# Designing a small helical binder for a DUF721 protein

The target is a DUF721 domain-containing protein from Acididesulfobacter, and the sequence used here may represent just one domain of it.

Target sequence: MKTAYPKNLQENLSKNLPTNLKDILSDILKNKLKISDYDTLLLTTNWIDICGKDLGGKTKPKYIRGKTLTVFTDSPVLSFELNFLKDEFIQKINDYLTKLNENHREADNITDIKFKNVDY

Its binding site is mostly helical, with several leucines lying among charged and polar side chains. The binder is a three-helix miniprotein of 70 residues.

Starting binder sequence: DDEEDIREILKEAVEVLEEFPKQTDDPEVAKVIKKLIDEAEDLLKNGSEDNRPAIIDVMRKVIEVVEEAQ

Structure prediction before any mutation:
Amino acid sequence: MKTAYPKNLQENLSKNLPTNLKDILSDILKNKLKISDYDTLLLTTNWIDICGKDLGGKTKPKYIRGKTLTVFTDSPVLSFELNFLKDEFIQKINDYLTKLNENHREADNITDIKFKNVDY
Amino acid sequence: DDEEDIREILKEAVEVLEEFPKQTDDPEVAKVIKKLIDEAEDLLKNGSEDNRPAIIDVMRKVIEVVEEAQ
């Protein structure tokens, strides 16, 4: 009716949860998400470190589709300005993803960023 | 197809997460985890076409809370 988990698995989770919960969740996310979704998770988690507090407060990475990262901005002027810095930003993002995600390969690098304004 | 896979992954993560409040001694952590479970279940119920970014954001919050609780 609810879960189809084997009875053994549920009992083990109940008995051992505090020591293994993080590992179980990390295994689920790292090994079952496709690389672009896990990369997106890393970008959202670390966005301030990548782009700084001021810019990170005005932008939000949303998803990677193909090799293009979509980033929401709150201003058309900011979108225009960021396009001039795009190549440096792409390089920083790819360096970060390579360092953080051991499964990220050069073929998974983003090659473009699309800045979209948030509707108000 | 890809959206269905990510929703199944979220369901699996929520089932694991539901056991966590039983193990923590900190009622503040338990409250935060229950709030995240509610947020995840709401996303699973509202099968809107563009839920992927919201689902990933909930997964990020789950990881951050679990890491801090350890």

All structures and binding effects described here come from computation, and none has been measured. Each mutant is compared with the parent sequence, meaning the best design up to that point. Substitutions are always made in the binder.

## Positions 21 and 32 of the binder

What happens with phenylalanine in place of Pro21 and isoleucine in place of Val32, neither of which keeps a steady contact with the target?

Computed binding stays about level, and the parent sequence is retained. Neither new side chain engages the target, although binder Val66 picks up a contact with target Leu25.

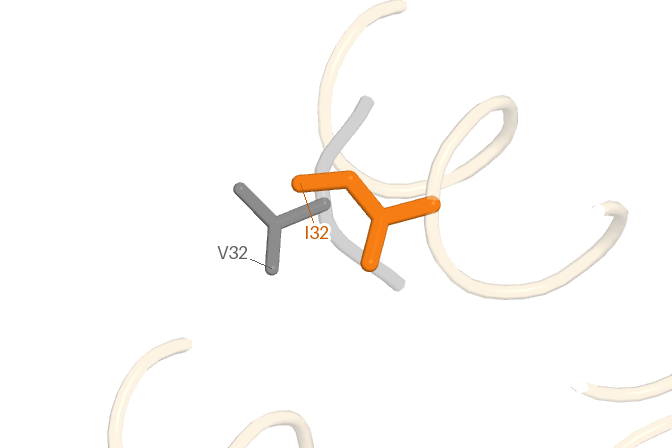
Isoleucine in place of Val32, with the old side chain gray and the new one orange; target residues, blue in these close-ups, are too distant to appear here. In every panel, a dashed line is a polar contact in that particular model; the text counts only contacts that most of the models share.

And with phenylalanine in place of Pro21 alone?

Again the prediction hardly moves, so the substitution is set aside. The binder shifts on the target, but Phe21 finds no lasting partner there, which probably explains its small effect.

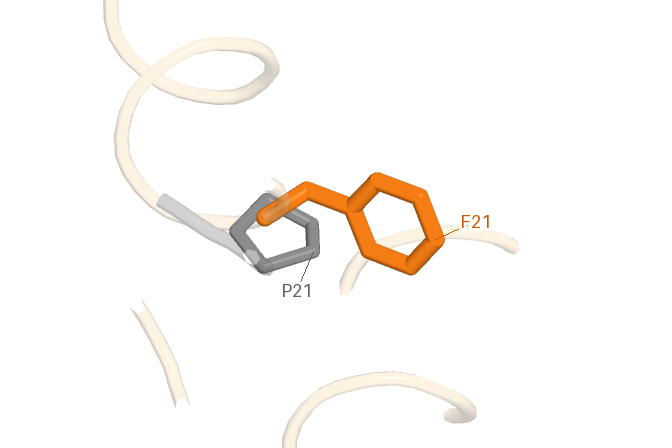
Phenylalanine in place of Pro21, with the old binder laid onto the new pose and no target residue near enough to draw.

## Helices 1 and 3 of the binder

Binder Arg52 forms a salt bridge with target Asp37 while lying near the like charge of Lys34, and binder Val66 rests against target Lys22. What follows from leucine in place of Arg52 and threonine in place of Val66?

This mutant is predicted to bind more weakly and is dropped. It has no reliable modelled pose, so its contacts are unknown. Leucine cannot form the salt bridge and threonine makes a packing position more polar; either could be responsible.

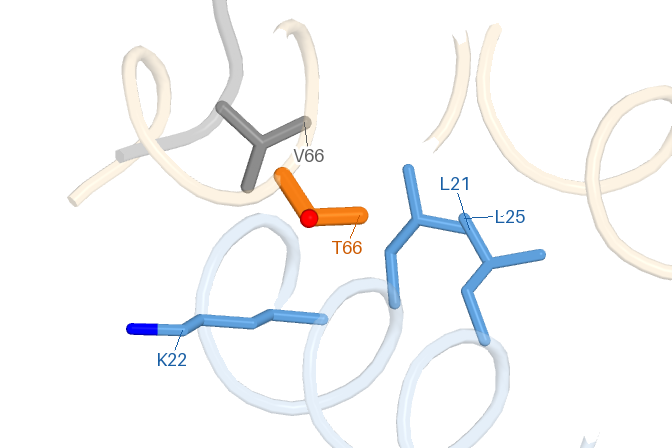
Threonine in place of Val66, beside target Leu21, Lys22 and Leu25.

How does the binder fare with glutamate in place of Ile9 and histidine in place of Ile56? The first isoleucine lies against target Lys32 and Leu33, the second against target Asp37, Thr40 and Leu41.

Computed binding goes down, and the parent sequence stays. The mutant cannot be placed with confidence. Both substitutions put polar groups where a hydrocarbon side chain met a target leucine, a plausible cost that cannot be divided between them.

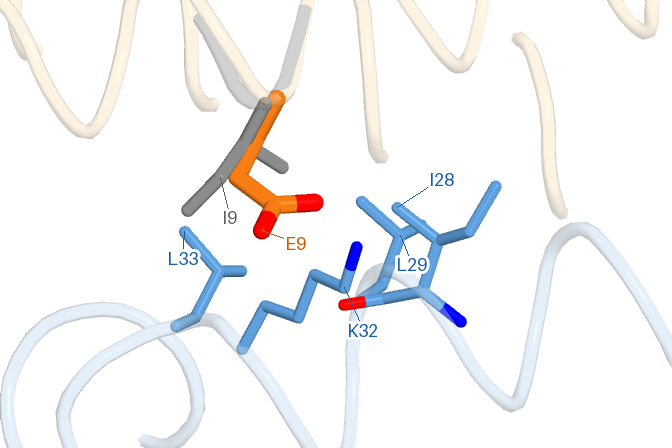
Glutamate in place of Ile9, laid onto the earlier pose near target Ile28, Leu29, Lys32 and Leu33.

Binder Ile6 touches target Leu33, while binder Glu12 lies along target Ile28 and Lys32 and pairs with the lysine's charge. What do valine in place of Ile6 and isoleucine in place of Glu12 do?

Weaker binding is predicted, with no dependable pose, and neither is kept. Valine has less reach than isoleucine, and an uncharged residue at position 12 gives up the salt bridge. Both losses may contribute.

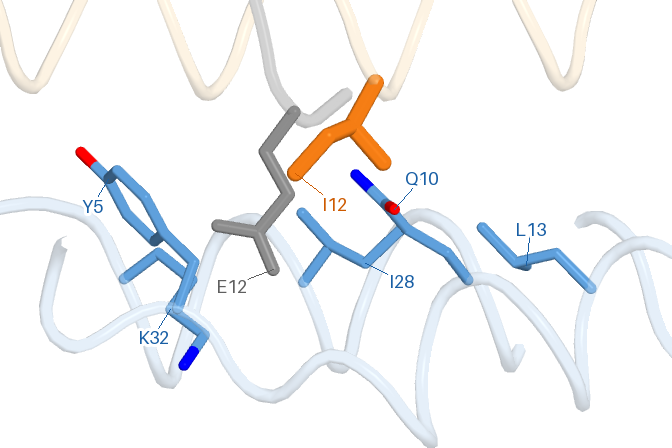
Isoleucine in place of Glu12, with target residues including Ile28 and Lys32.

What about leucine in place of that same Glu12, together with tyrosine in place of Glu15, which contacts target Tyr5?

Computed binding falls here too, leaving the pose uncertain and the parent sequence unchanged. Two different hydrophobic replacements for Glu12 now point toward a role for its pairing with target Lys32, although each comes with a second substitution.

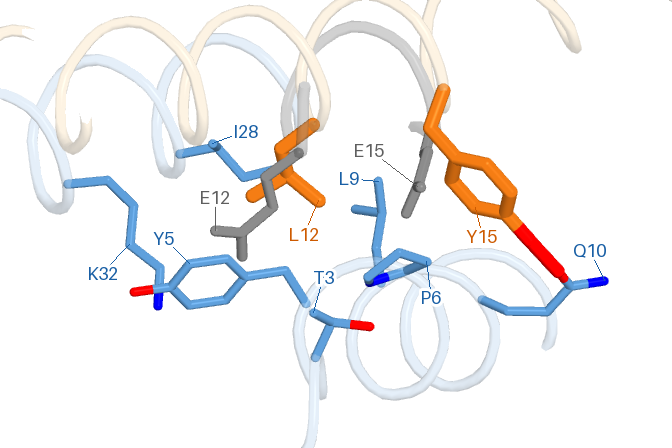
Leucine in place of Glu12 and tyrosine in place of Glu15, with target residues including Tyr5, Ile28 and Lys32.

Binder Pro53 only grazes target Lys62 and Tyr63, and binder Met59 sits on target Leu29 and Leu33. What is the effect of aspartate in place of Pro53 and phenylalanine in place of Met59?

The mutant is predicted to bind more tightly and becomes the parent sequence. Asp53 settles against target Lys62 and Tyr63, forming a salt bridge with the lysine. Phe59 keeps both leucine contacts and adds target Leu41. A broad ring seems well suited to this leucine cluster, but the gain belongs to the pair.

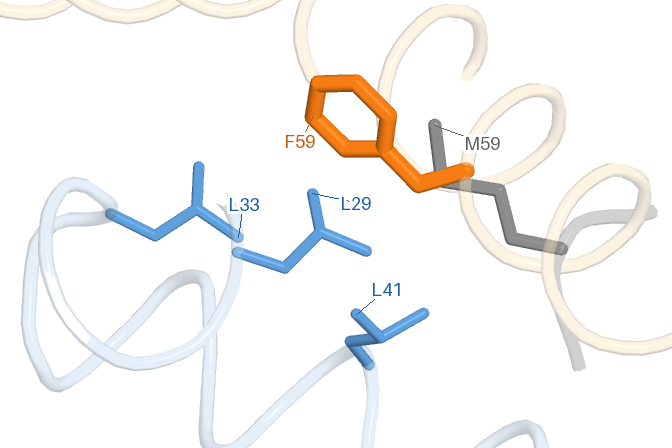
Phenylalanine in place of Met59, among target Leu29, Leu33 and Leu41.

Binder Phe20 leans on target Leu21. Binder Arg52 still pairs with target Asp37, now with the like charge of target Arg65 nearby. What comes of tyrosine in place of Phe20 and glutamine in place of Arg52?

Computed binding drops sharply, no trustworthy pose emerges, and the mutant is discarded. Glutamine lacks the charge to complement Asp37. This is the second setback involving Arg52, which suggests its salt bridge matters, though the tyrosine's share is unknown.

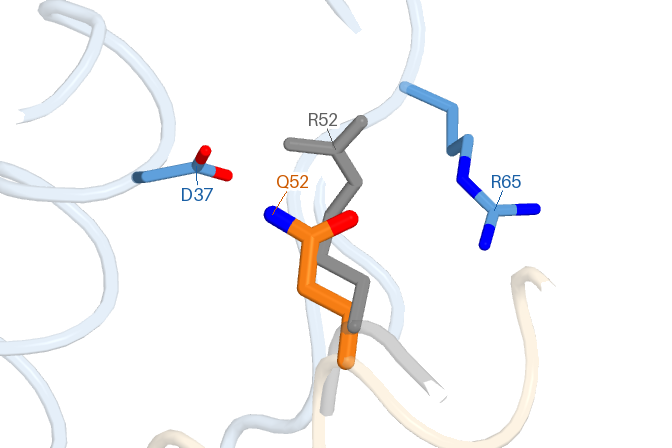
Glutamine in place of Arg52, laid onto the earlier pose near target Asp37 and Arg65.

Binder Pro21 still has no steady partner, while binder Ile63 contacts target Leu29 and Leu41. How does phenylalanine in place of Pro21 behave alongside leucine in place of Ile63?

Computed binding goes up, and both are carried forward. Leu63 meets the same two leucines and Phe21 stays off the target, but the pose shifts. Binder Phe20 leaves target Leu21 and gains Asn16, binder Asp26 hydrogen-bonds to target Asn12, and binder Val29 packs against that asparagine. Binder Ile6 loses target Leu33, and binder Asp50 loses a salt bridge to target Arg65.

Leucine's different branching may help the binder reseat itself. However, Phe21 alone also moved the pose in an earlier parent sequence, without changing predicted binding much, so neither can take sole credit.

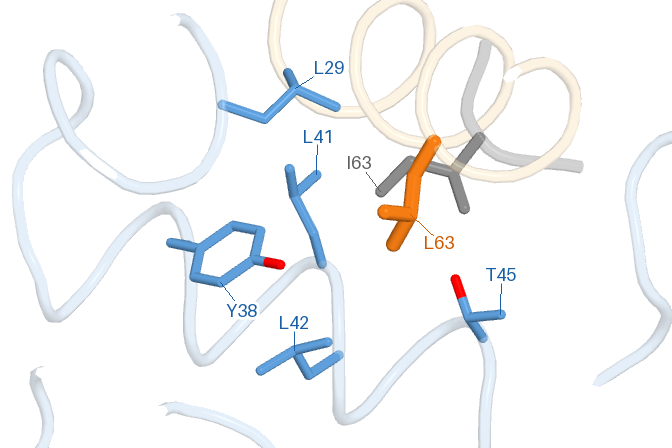
Leucine in place of Ile63, with target residues including Leu29 and Leu41.

## Around target Gln10 to Leu25

Binder Phe20 now rests on target Asn16, Leu17 and Pro18. What does tyrosine in place of Phe20 do by itself?

It is predicted to bind more tightly, giving a new parent sequence. Tyr20 preserves the packing and adds hydrogen bonds to the backbone of target Leu13 and Leu17, while binder Glu68 loses a salt bridge to target Lys22. The added hydroxyl probably accounts for the gain. The earlier tyrosine mutant started from a different pose and also lacked Arg52, so its decline need not reflect on tyrosine.

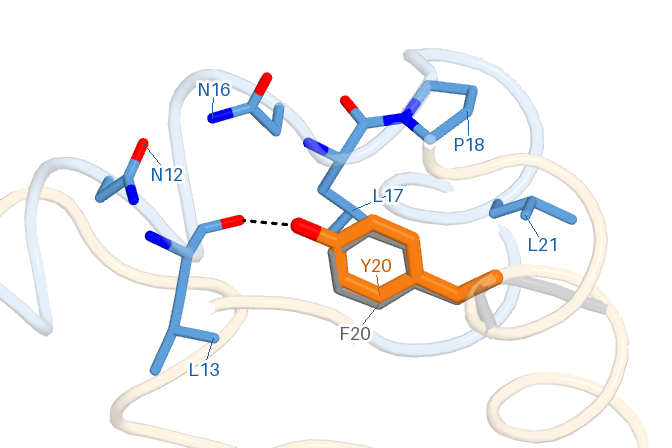
Tyrosine in place of Phe20, with target residues including Leu13, Asn16, Leu17 and Pro18.

Binder Leu17 just brushes target Leu25, and the backbone of binder Glu67 hydrogen-bonds to target Gln10. What results from glutamine in place of Leu17 and methionine in place of Glu67?

Much weaker binding is predicted, without a credible pose, and both are rejected. The old contacts do not readily explain this, since one is marginal and the other uses the backbone. The binder's Leu17 may support its own fold.

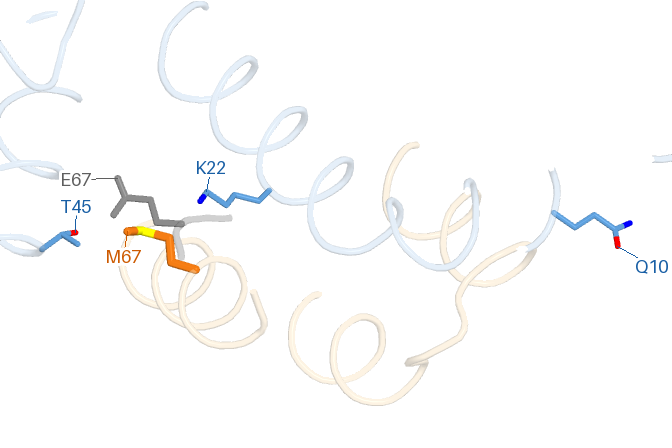
Methionine in place of Glu67, near target Gln10, Lys22 and Thr45.

Binder Ile33, in helix 2, packs against target Leu13. What happens with aspartate in place of Ile33?

Computed binding goes down steeply, so isoleucine stays. Asp33 makes no steady contact and the binder shifts. Its Tyr20 loses target Asn16 and the hydrogen bond to Leu13, and its Glu19 loses target Leu21. New contacts from binder Ile6, Glu12 and Tyr20, to target Leu33, Ile28 and Leu21 respectively, do not compensate. A charged group is probably ill suited to this hydrophobic spot.

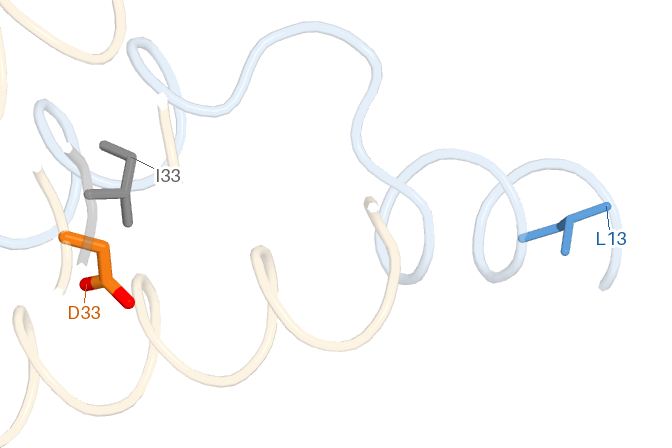
Aspartate in place of Ile33, with target Leu13.

## Helix 3 and the binder's periphery

Binder Asp2 lies against target Lys34 and forms a salt bridge with it. Does glutamate in place of Asp2 alter the prediction?

Computed binding is essentially unchanged, and aspartate remains. Glu2 makes only glancing contact with the lysine, so this salt bridge at the binder's tip appears to contribute little.

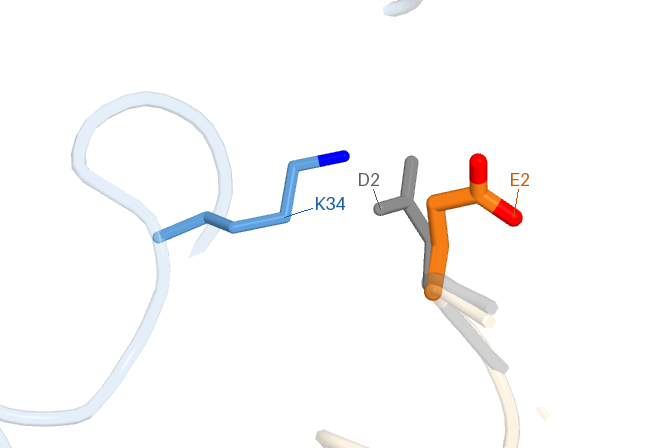
Glutamate in place of Asp2, near target Lys34.

What is the result of histidine in place of Val62, which nestles against target Leu25 and Leu29?

The mutant is predicted to bind far more weakly and is not kept. Its pose is unresolved, but histidine is both larger and more polar than valine and probably fits badly against the two leucines.

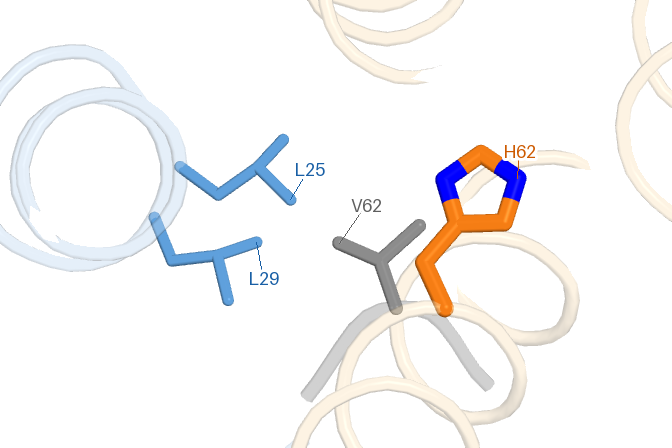
Histidine in place of Val62, laid onto the earlier pose beside target Leu25 and Leu29.

Binder Ile56 now contacts only target Asp37. How does methionine in place of Ile56 compare?

Computed binding rises, and methionine joins the parent sequence. Met56 keeps the Asp37 contact and also reaches target Leu41. Its longer, flexible side chain likely spans the gap while remaining nonpolar, unlike the histidine tried here earlier.

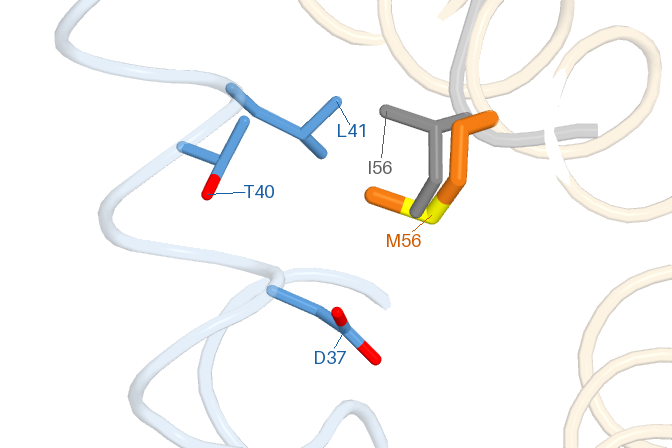
Methionine in place of Ile56, near target Asp37, Thr40 and Leu41.

What about alanine in place of Lys31, which has no consistent contact with the target?

Predicted binding is much the same, and lysine is retained. Ala31 is also out of contact, which likely explains the result. Elsewhere, binder Arg52 comes close to the like charge of target Arg65, at no evident cost.

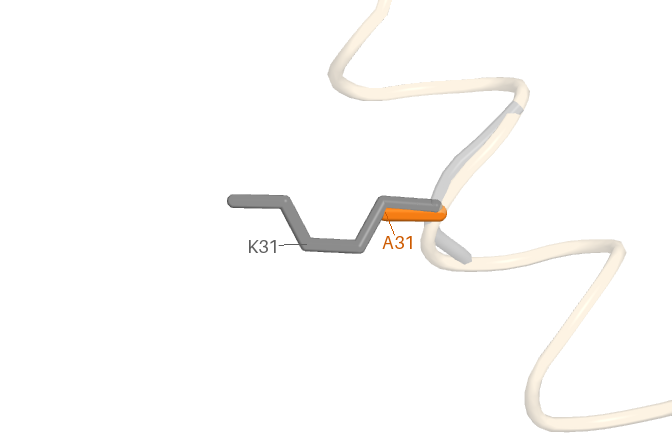
Alanine in place of Lys31, with no target residue near enough to draw.

Binder Glu64 packs along target Thr3, Ala4 and Tyr5 and hydrogen-bonds to the backbone of the latter two, while its own backbone bonds to target Gln10. What does aspartate in place of Glu64 change?

Computed binding holds steady, so the parent sequence stands. The shorter Asp64 touches target Tyr5 and Gln10 and keeps the bond to Gln10, but loses those to Ala4 and Tyr5. Those bonds to the target's N-terminal tail appear dispensable.

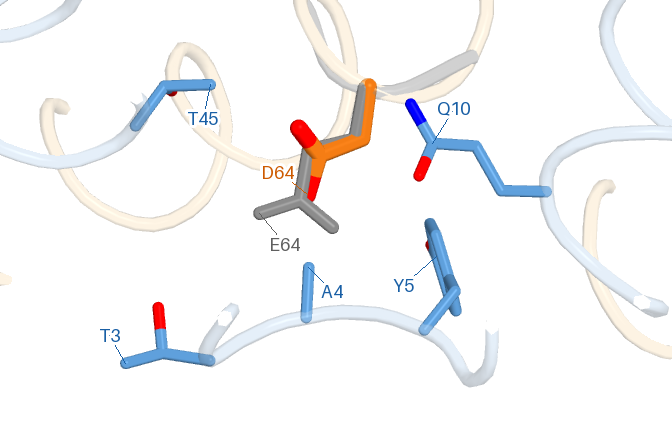
Aspartate in place of Glu64, with target residues including Ala4, Tyr5 and Gln10.

Binder Lys35 has no regular partner on the target. What follows from aspartate in place of Lys35?

The prediction shows no real difference, and the substitution is left out. Asp35 also stays clear of the target, so the reversed charge presumably has little to act on.

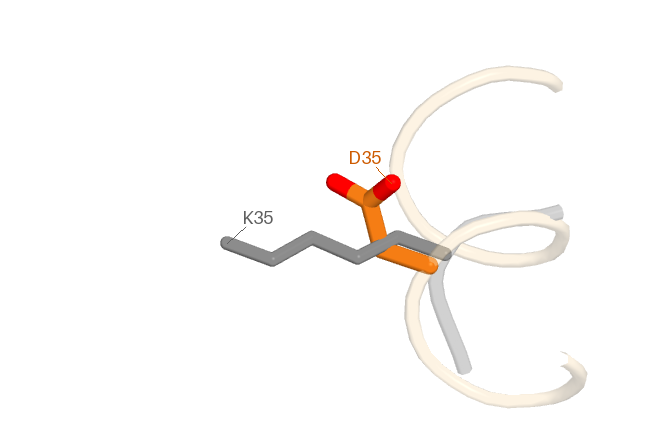
Aspartate in place of Lys35, with no target residue near enough to draw.

## What this target wants from a binder

The best design carries Tyr20, Phe21, Asp53, Met56, Phe59 and Leu63. It is predicted to bind far more tightly than the starting binder, with a confidently modelled interface.

Final binder sequence: DDEEDIREILKEAVEVLEEYFKQTDDPEVAKVIKKLIDEAEDLLKNGSEDNRDAIMDVFRKVLEVVEEAQ

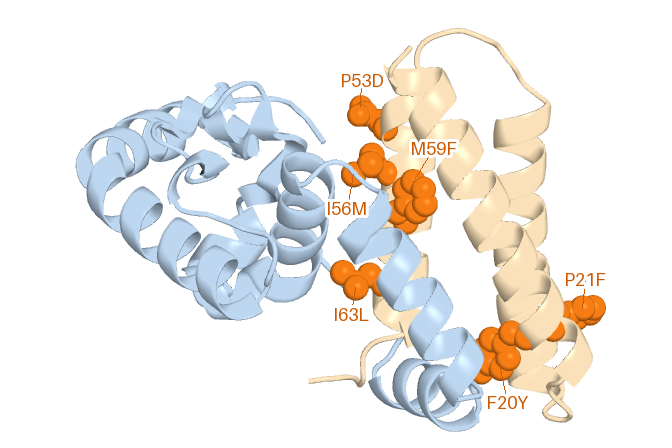
The final complex, with the target pale blue, the binder pale orange and side chains that differ from the start as orange spheres.

The predictions favor a hydrophobic face on binder helix 3 that covers target Leu25, Leu29, Leu33 and Leu41. It uses a long, flexible methionine at position 56, an aromatic ring at 59, a compact valine at 62 and leucine at 63, although Phe59 and Leu63 were each introduced with another substitution. Around target Leu13, the predictions favor a nonpolar residue at binder position 33 and tyrosine at 20, where it can both pack and hydrogen-bond to the target's backbone.

Binder Glu12 and Arg52, paired with target Lys32 and Asp37, look worth preserving, as do binder Ile9 and Leu17, though this evidence comes only from double mutants. Binder positions 2, 31, 35 and 64 tolerate the substitutions tried without a predicted gain. Above all, the predictions argue against putting charged or bulky polar side chains where the binder's hydrophobic residues meet the target's leucines.